Researcher: The target is a bacterial tyrosine-protein kinase of the CpsD/CapB family, possibly just one domain. The site in question spans helices, strands and nearby loops.

Target sequence: MFKRKEQNITTTAPIDLTTINEPTSVITEQIKTIRTNINFAATDKNLRTLMVTSAMMGEGKSTVSGNLAVEYAKEGMQVLLVDADLRRPTIHKTFGLENHKGLSSWLANQMDNVNDAIHPVIGNLFVMTSGPKPPNPVELLGSNKMTEFLTSATRKLDLVIVDAPPILPVTDSQLLANKVDGTVLVVRQG

Starting minibinder, 65 residues: MIIVFFNNKVFIFLDEEELSKYDKEELKKIVRKALKKFRKDFSELPDSNIKIYSTDSKSLEEFLR

Modeller: All structures and binding effects here are computed, so they are plausible guesses, not measurements. The starting design has no reliably predicted placement on the target.

Researcher: Is binding impaired by isoleucine in place of Val4 and glutamate in place of Phe6, in the binder's first strand?

Modeller: Yes, it's predicted to be impaired. Neither design has a dependable pose to explain why.

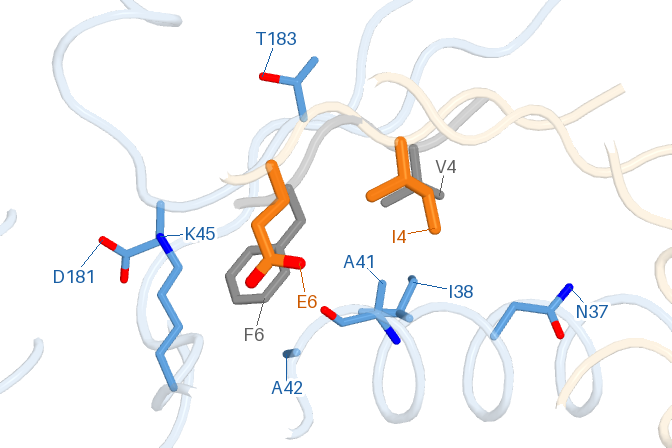
Isoleucine and glutamate in place of Val4 and Phe6 near target Ile38 and Lys45, with old side chains gray, new ones orange and target residues blue. Throughout, dashed lines are the polar contacts of just the one model drawn; the discussion ignores those that don't recur across predictions.

Researcher: Can I order tryptophan in place of Phe6, plus tyrosine in place of Phe38 in the second helix, without worrying about losing binding?

Modeller: No, predicted binding drops, although both positions stay aromatic.

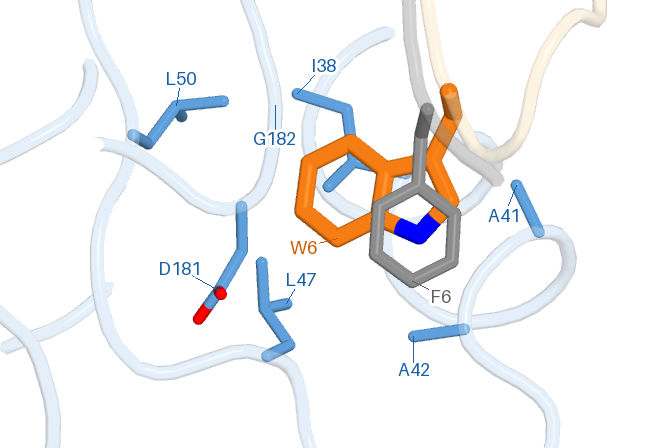
Tryptophan in place of Phe6, near target Ala42 and Leu47.

Researcher: What's the likely effect of glutamine in place of Met1, methionine in place of loop residue Asn7, and aspartate in place of Glu18 in the first helix?

Modeller: A loss in binding is expected, with the placement still unresolved.

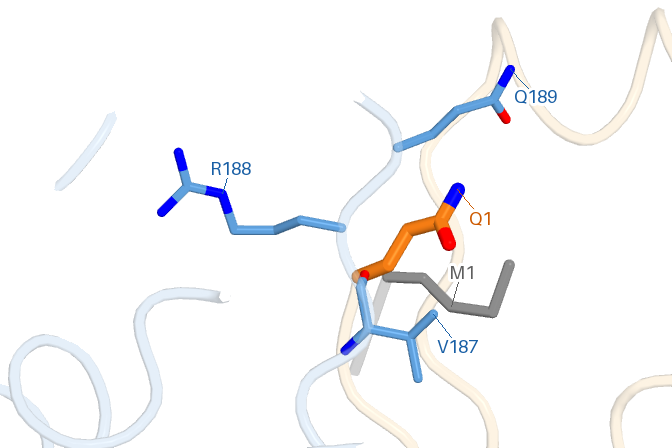
Glutamine in place of Met1, near target Val187 and Gln189.

Researcher: What's the effect of isoleucine in place of Asn7 alone?

Modeller: Negative, as modelled. Making this polar loop position hydrophobic brings no clear pose.

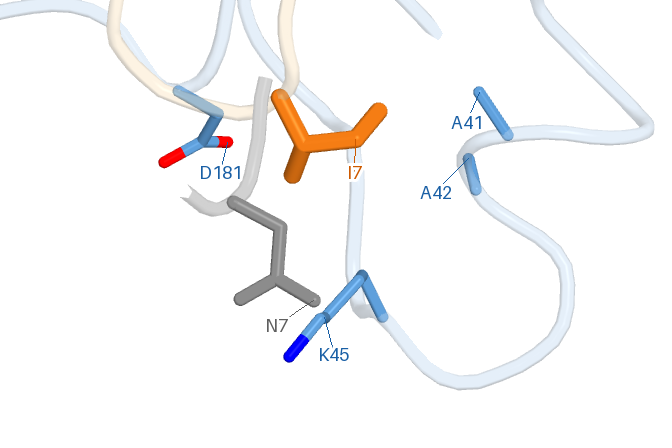
Isoleucine in place of Asn7, near target Ala41 and Lys45.

Researcher: Rate tryptophan in place of Met1 with asparagine in place of Phe38: helps, hurts, or neutral?

Modeller: Hurts, by prediction, and either swap could be responsible.

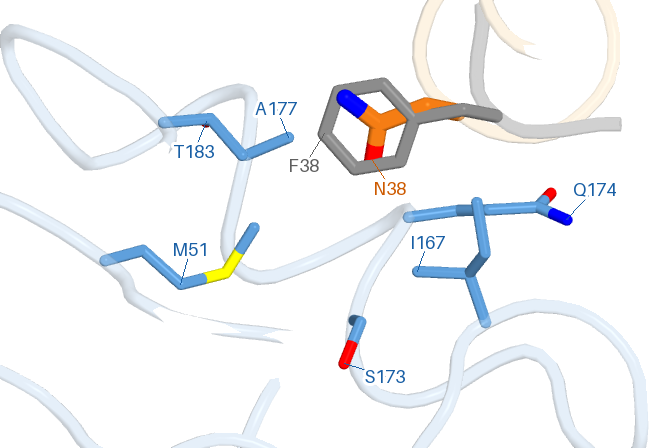
Asparagine in place of Phe38, near target Ile167 and Ala177.

Researcher: Tighter or looser with asparagine in place of Met1, histidine in place of Phe38, and methionine in place of Leu60 in the fourth helix?

Modeller: Looser is the prediction, with no trustworthy contacts to interpret.

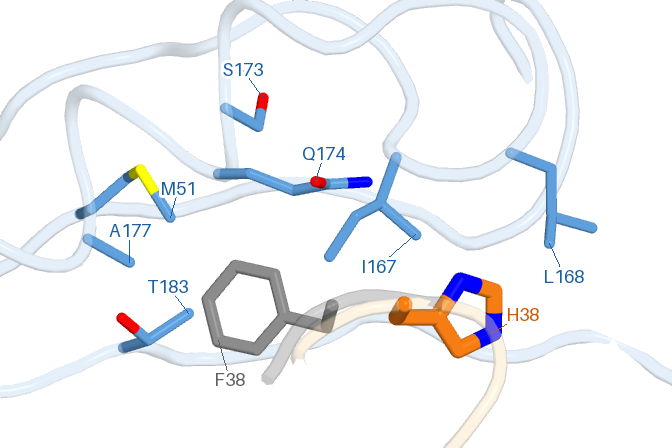
Histidine in place of Phe38, near target Ile167 and Gln174.

Researcher: Is binding impaired by glutamate in place of Val4 and leucine in place of Phe38?

Modeller: Yes, computed binding weakens, and the binder's position stays uncertain.

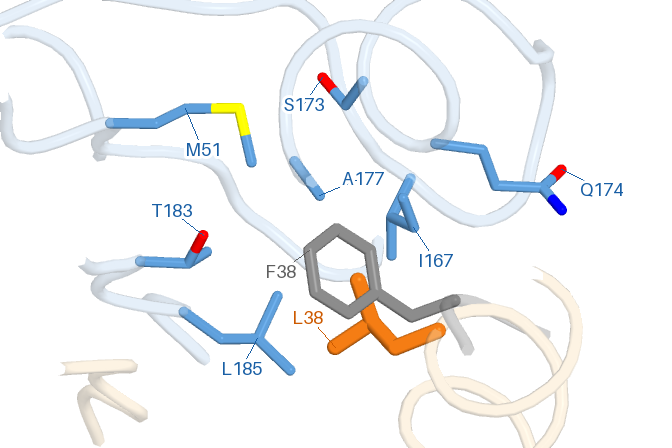
Leucine in place of Phe38, near target Ala177 and Leu185.

Researcher: Can I safely order aspartate in place of Phe5 and lysine in place of Phe6?

Modeller: No, binding is expected to drop. Trading neighboring aromatics for charges may remove useful hydrophobic surface, though no reliable pose backs that up. The starting design remains the running best.

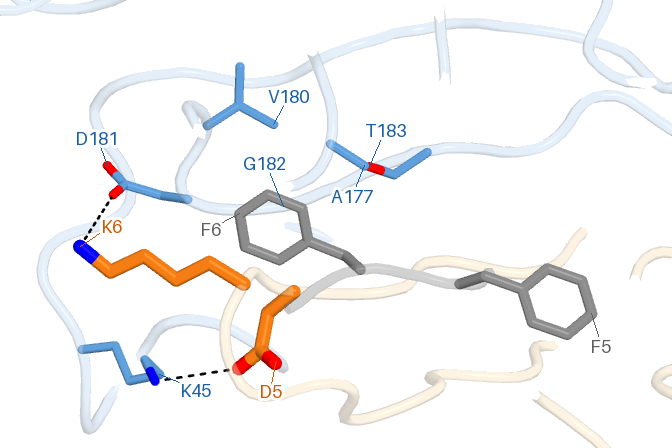
Aspartate and lysine in place of Phe5 and Phe6 near target Asp181 and Thr183, with the old binder laid onto the new pose.

Researcher: What's the likely effect of histidine in place of Lys37, in the second helix?

Modeller: A large predicted gain, and the binder now has a defined pose. His37 rests against target Ile167 and Leu168, with a backbone hydrogen bond to target Gln174. A compact, mostly neutral ring probably suits that hydrophobic patch better than a flexible, charged lysine. This variant becomes the running best.

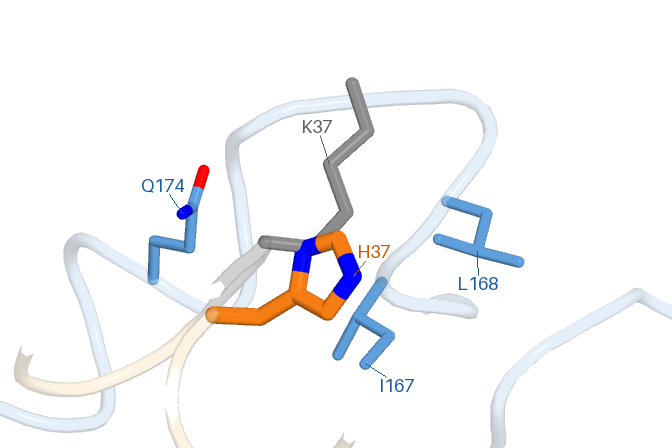
Histidine in place of Lys37, near target Ile167, Leu168 and Gln174.

Researcher: Keeping His37, what's the effect, of glycine in place of Arg39, a loop residue with no lasting target contact?

Modeller: Negative, and strongly so in the prediction. Glycine makes no lasting contact either. Binder Thr55 gains a hydrogen bond to target Gln30, but binder Asn7 loses its bond to the target's Ala41 backbone, and binder Phe11 and Glu18 part from target Asn37 and Gln189. Glycine may loosen the loop enough to disturb distant contacts.

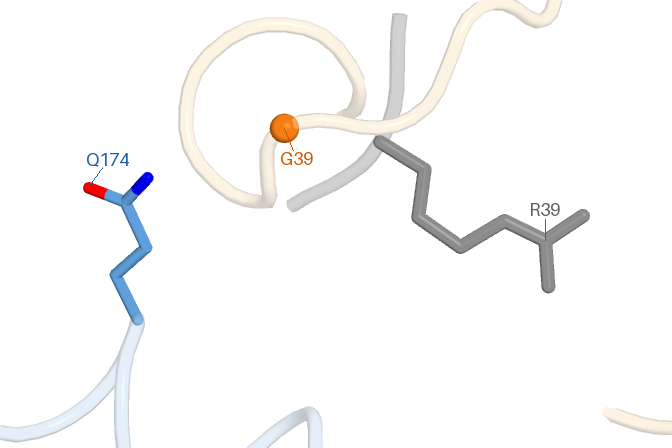
Glycine in place of Arg39, near target Gln174.

Researcher: Rate threonine in place of Val4, methionine in place of Phe6, and isoleucine in place of Leu64 in the fourth helix.

Modeller: In the running best, Val4 touches target Ile38 and Val184, and Leu64 touches target Val186. Phe6 nestles among target Ala41, Ala42, Lys45, Leu47, Asp181 and Gly182. The combination hurts predicted binding badly, and the pose becomes unreliable. A hydroxyl among hydrophobic neighbors or the missing ring could contribute, but neither is isolated.

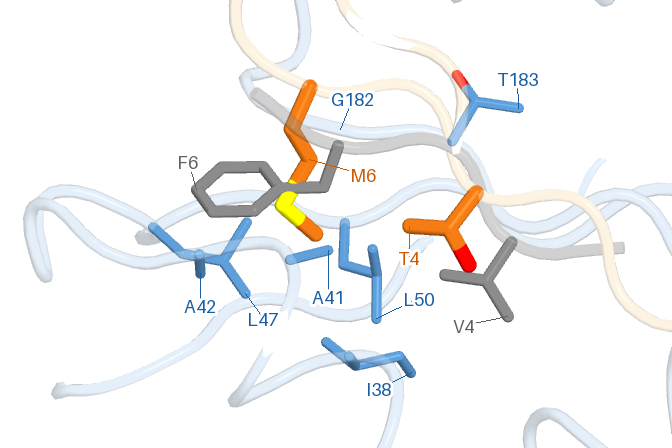
Threonine and methionine in place of Val4 and Phe6, near target Ile38 and Leu47.

Researcher: Tighter or looser with methionine in place of Phe6 and valine in place of Ala34?

Modeller: Phe6 fills that pocket, while Ala34, in the second helix, grazes target Ile167 and Leu185. Modelled binding is looser. Val34 still only grazes them, and Met6 keeps just target Ala42, Leu47 and Gly182. Binder His37, Phe38 and Thr55 also lose contacts. Methionine may fill the pocket less completely than a ring, though valine could share the blame.

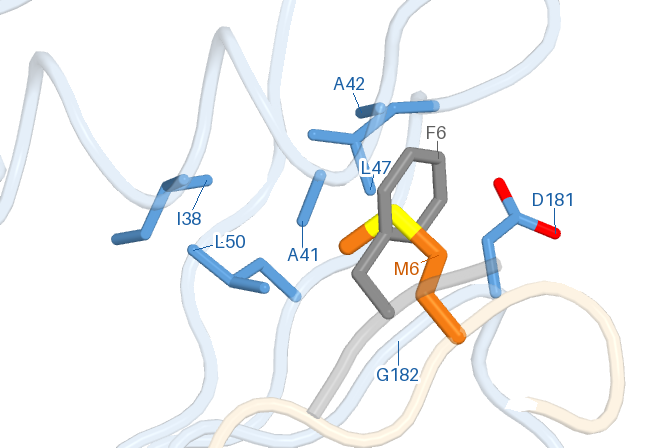
Methionine in place of Phe6, near target Ala42, Leu47 and Gly182.

Researcher: Is binding impaired by arginine in place of Lys21, which brushes target Gln189 from the first helix?

Modeller: Yes, it's predicted to be impaired. Arginine keeps the charge and the faint contact, yet binder Glu18, Ser59 and Leu60 lose their packing against target Gln189, Val26 and Ile27. The local contacts don't explain this.

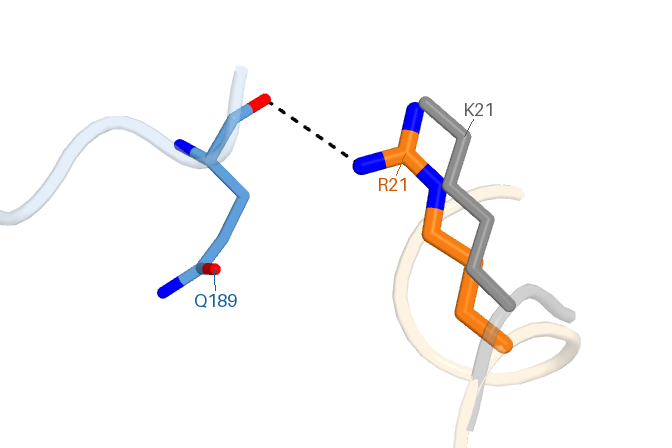
Arginine in place of Lys21, near target Gln189.

Researcher: Can I order alanine in place of both Phe6 and Leu64, with glutamine in place of Lys21, without losing binding?

Modeller: Those residues meet the target's pocket, Val186 and, faintly, Gln189. No, expected binding falls sharply. Ala6 reaches only target Leu47, the other two hold no contact, and the pose shifts. Binder Phe5 gains packing on target Thr183 and Leu185, while binder Phe11, Phe13 and His37 lose contacts. Shrinking two hydrophobic side chains probably removes anchoring.

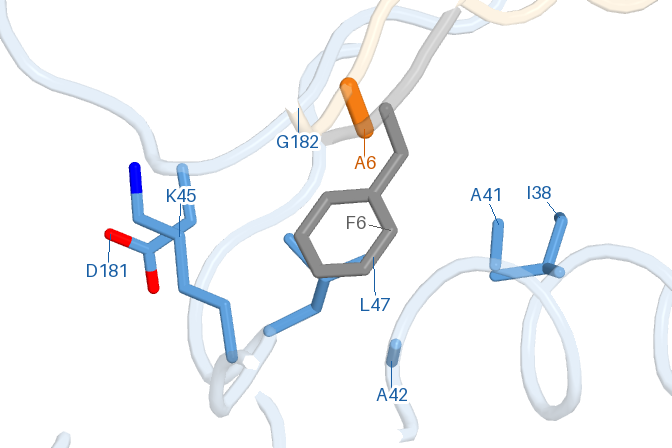
Alanine in place of Phe6, near target Ala42 and Leu47.

Researcher: What's the likely effect of glutamine in place of Phe11, leucine in place of Phe38, and leucine in place of Thr55?

Modeller: Phe11, in the second strand, touches target Asn37 and Ala41. Phe38 meets target Met51, Thr53, Ile167, Ala177 and Thr183, and Thr55, in the third strand, meets target Gln30. The prediction is a gain, so all three swaps join the running best.

Gln11 lies against target Asn37 and hydrogen-bonds to its backbone. Leu38 keeps only target Ala177 and Thr183, while Leu55 reaches target Ile34 as well as Gln30. Elsewhere, binder Phe5 and Arg39 gain contacts as Phe13, His37 and Leu60 lose some. The new hydrogen bond and hydrophobic reach may outweigh the losses, but no swap earns sole credit, and Leu38 also appears in an earlier losing variant.

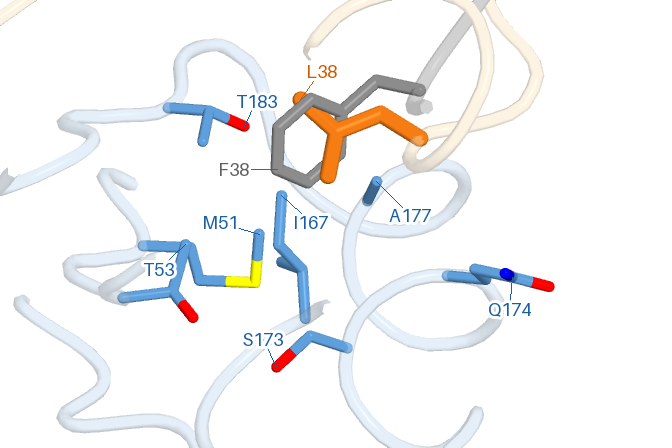
Leucine in place of Phe38, near target Met51, Ala177 and Thr183.

Researcher: What's the effect of phenylalanine in place of Ile50, in the third strand, and glycine in place of loop residue Ser57?

Modeller: Neither old residue stays in touch with the target. Positive, as computed, so both swaps are kept. The new residues make no steady contact either, but binder Leu38 gains target Ile167, Ser173 and Gln174, while binder Ile2, Phe5 and Arg39 lose target Val64, Leu185 and Gln174. The benefit is presumably indirect, perhaps through how the binder folds.

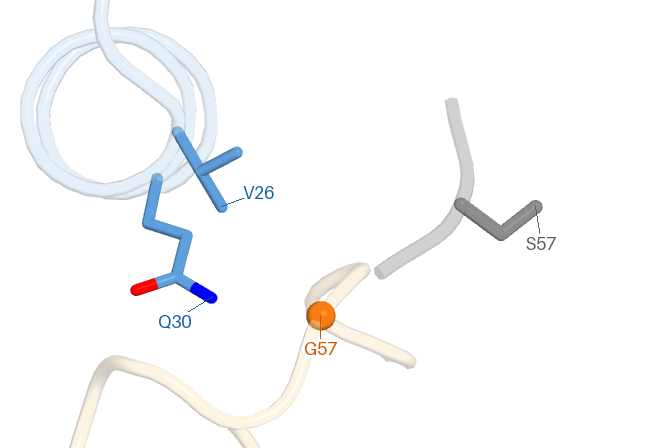
Glycine in place of Ser57 near target Val26 and Gln30, with the old binder laid onto the new pose.

Researcher: Which design is best overall?

Modeller: The one carrying Gln11, His37, Leu38, Phe50, Leu55 and Gly57. Its predicted binding is far better than the start's, and its interface is modelled with confidence.

Final sequence: MIIVFFNNKVQIFLDEEELSKYDKEELKKIVRKALKHLRKDFSELPDSNFKIYSLDGKSLEEFLR

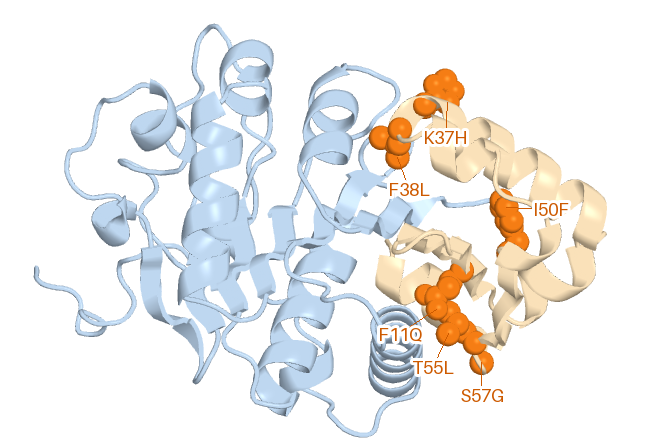
The final complex, with the target pale blue, the binder pale orange and side chains that differ from the start as orange spheres.

Researcher: What does this target want from a binder?

Modeller: The predictions favor strand pairing, with binder Met1, Ile3 and Phe5 bonding backbone to backbone with target Val187, Leu185 and Thr183. On that binder strand, they favor hydrophobic Val4 against target Ile38 and Val184, and Phe6's ring in the pocket by target Ala42 and Leu47.

Polar binder residues supply hydrogen bonds: Asn7 to target Ala41 and Asp44, Gln11 to target Asn37, Tyr22 to target Gln189, and Arg39 to target Ala177. Hydrophobic binder residues Ile2, Phe13 and Leu55 cover target Ile34. Near target Ile167, binder His37 is the clearest single gain, with Leu38 packing alongside.

The predictions argue against lysine at binder position 37, glycine at 39 and arginine at 21, and against isoleucine at 7 in the starting design. They also favor keeping Phe6, since every variant replacing it fares worse, though always in company with other swaps.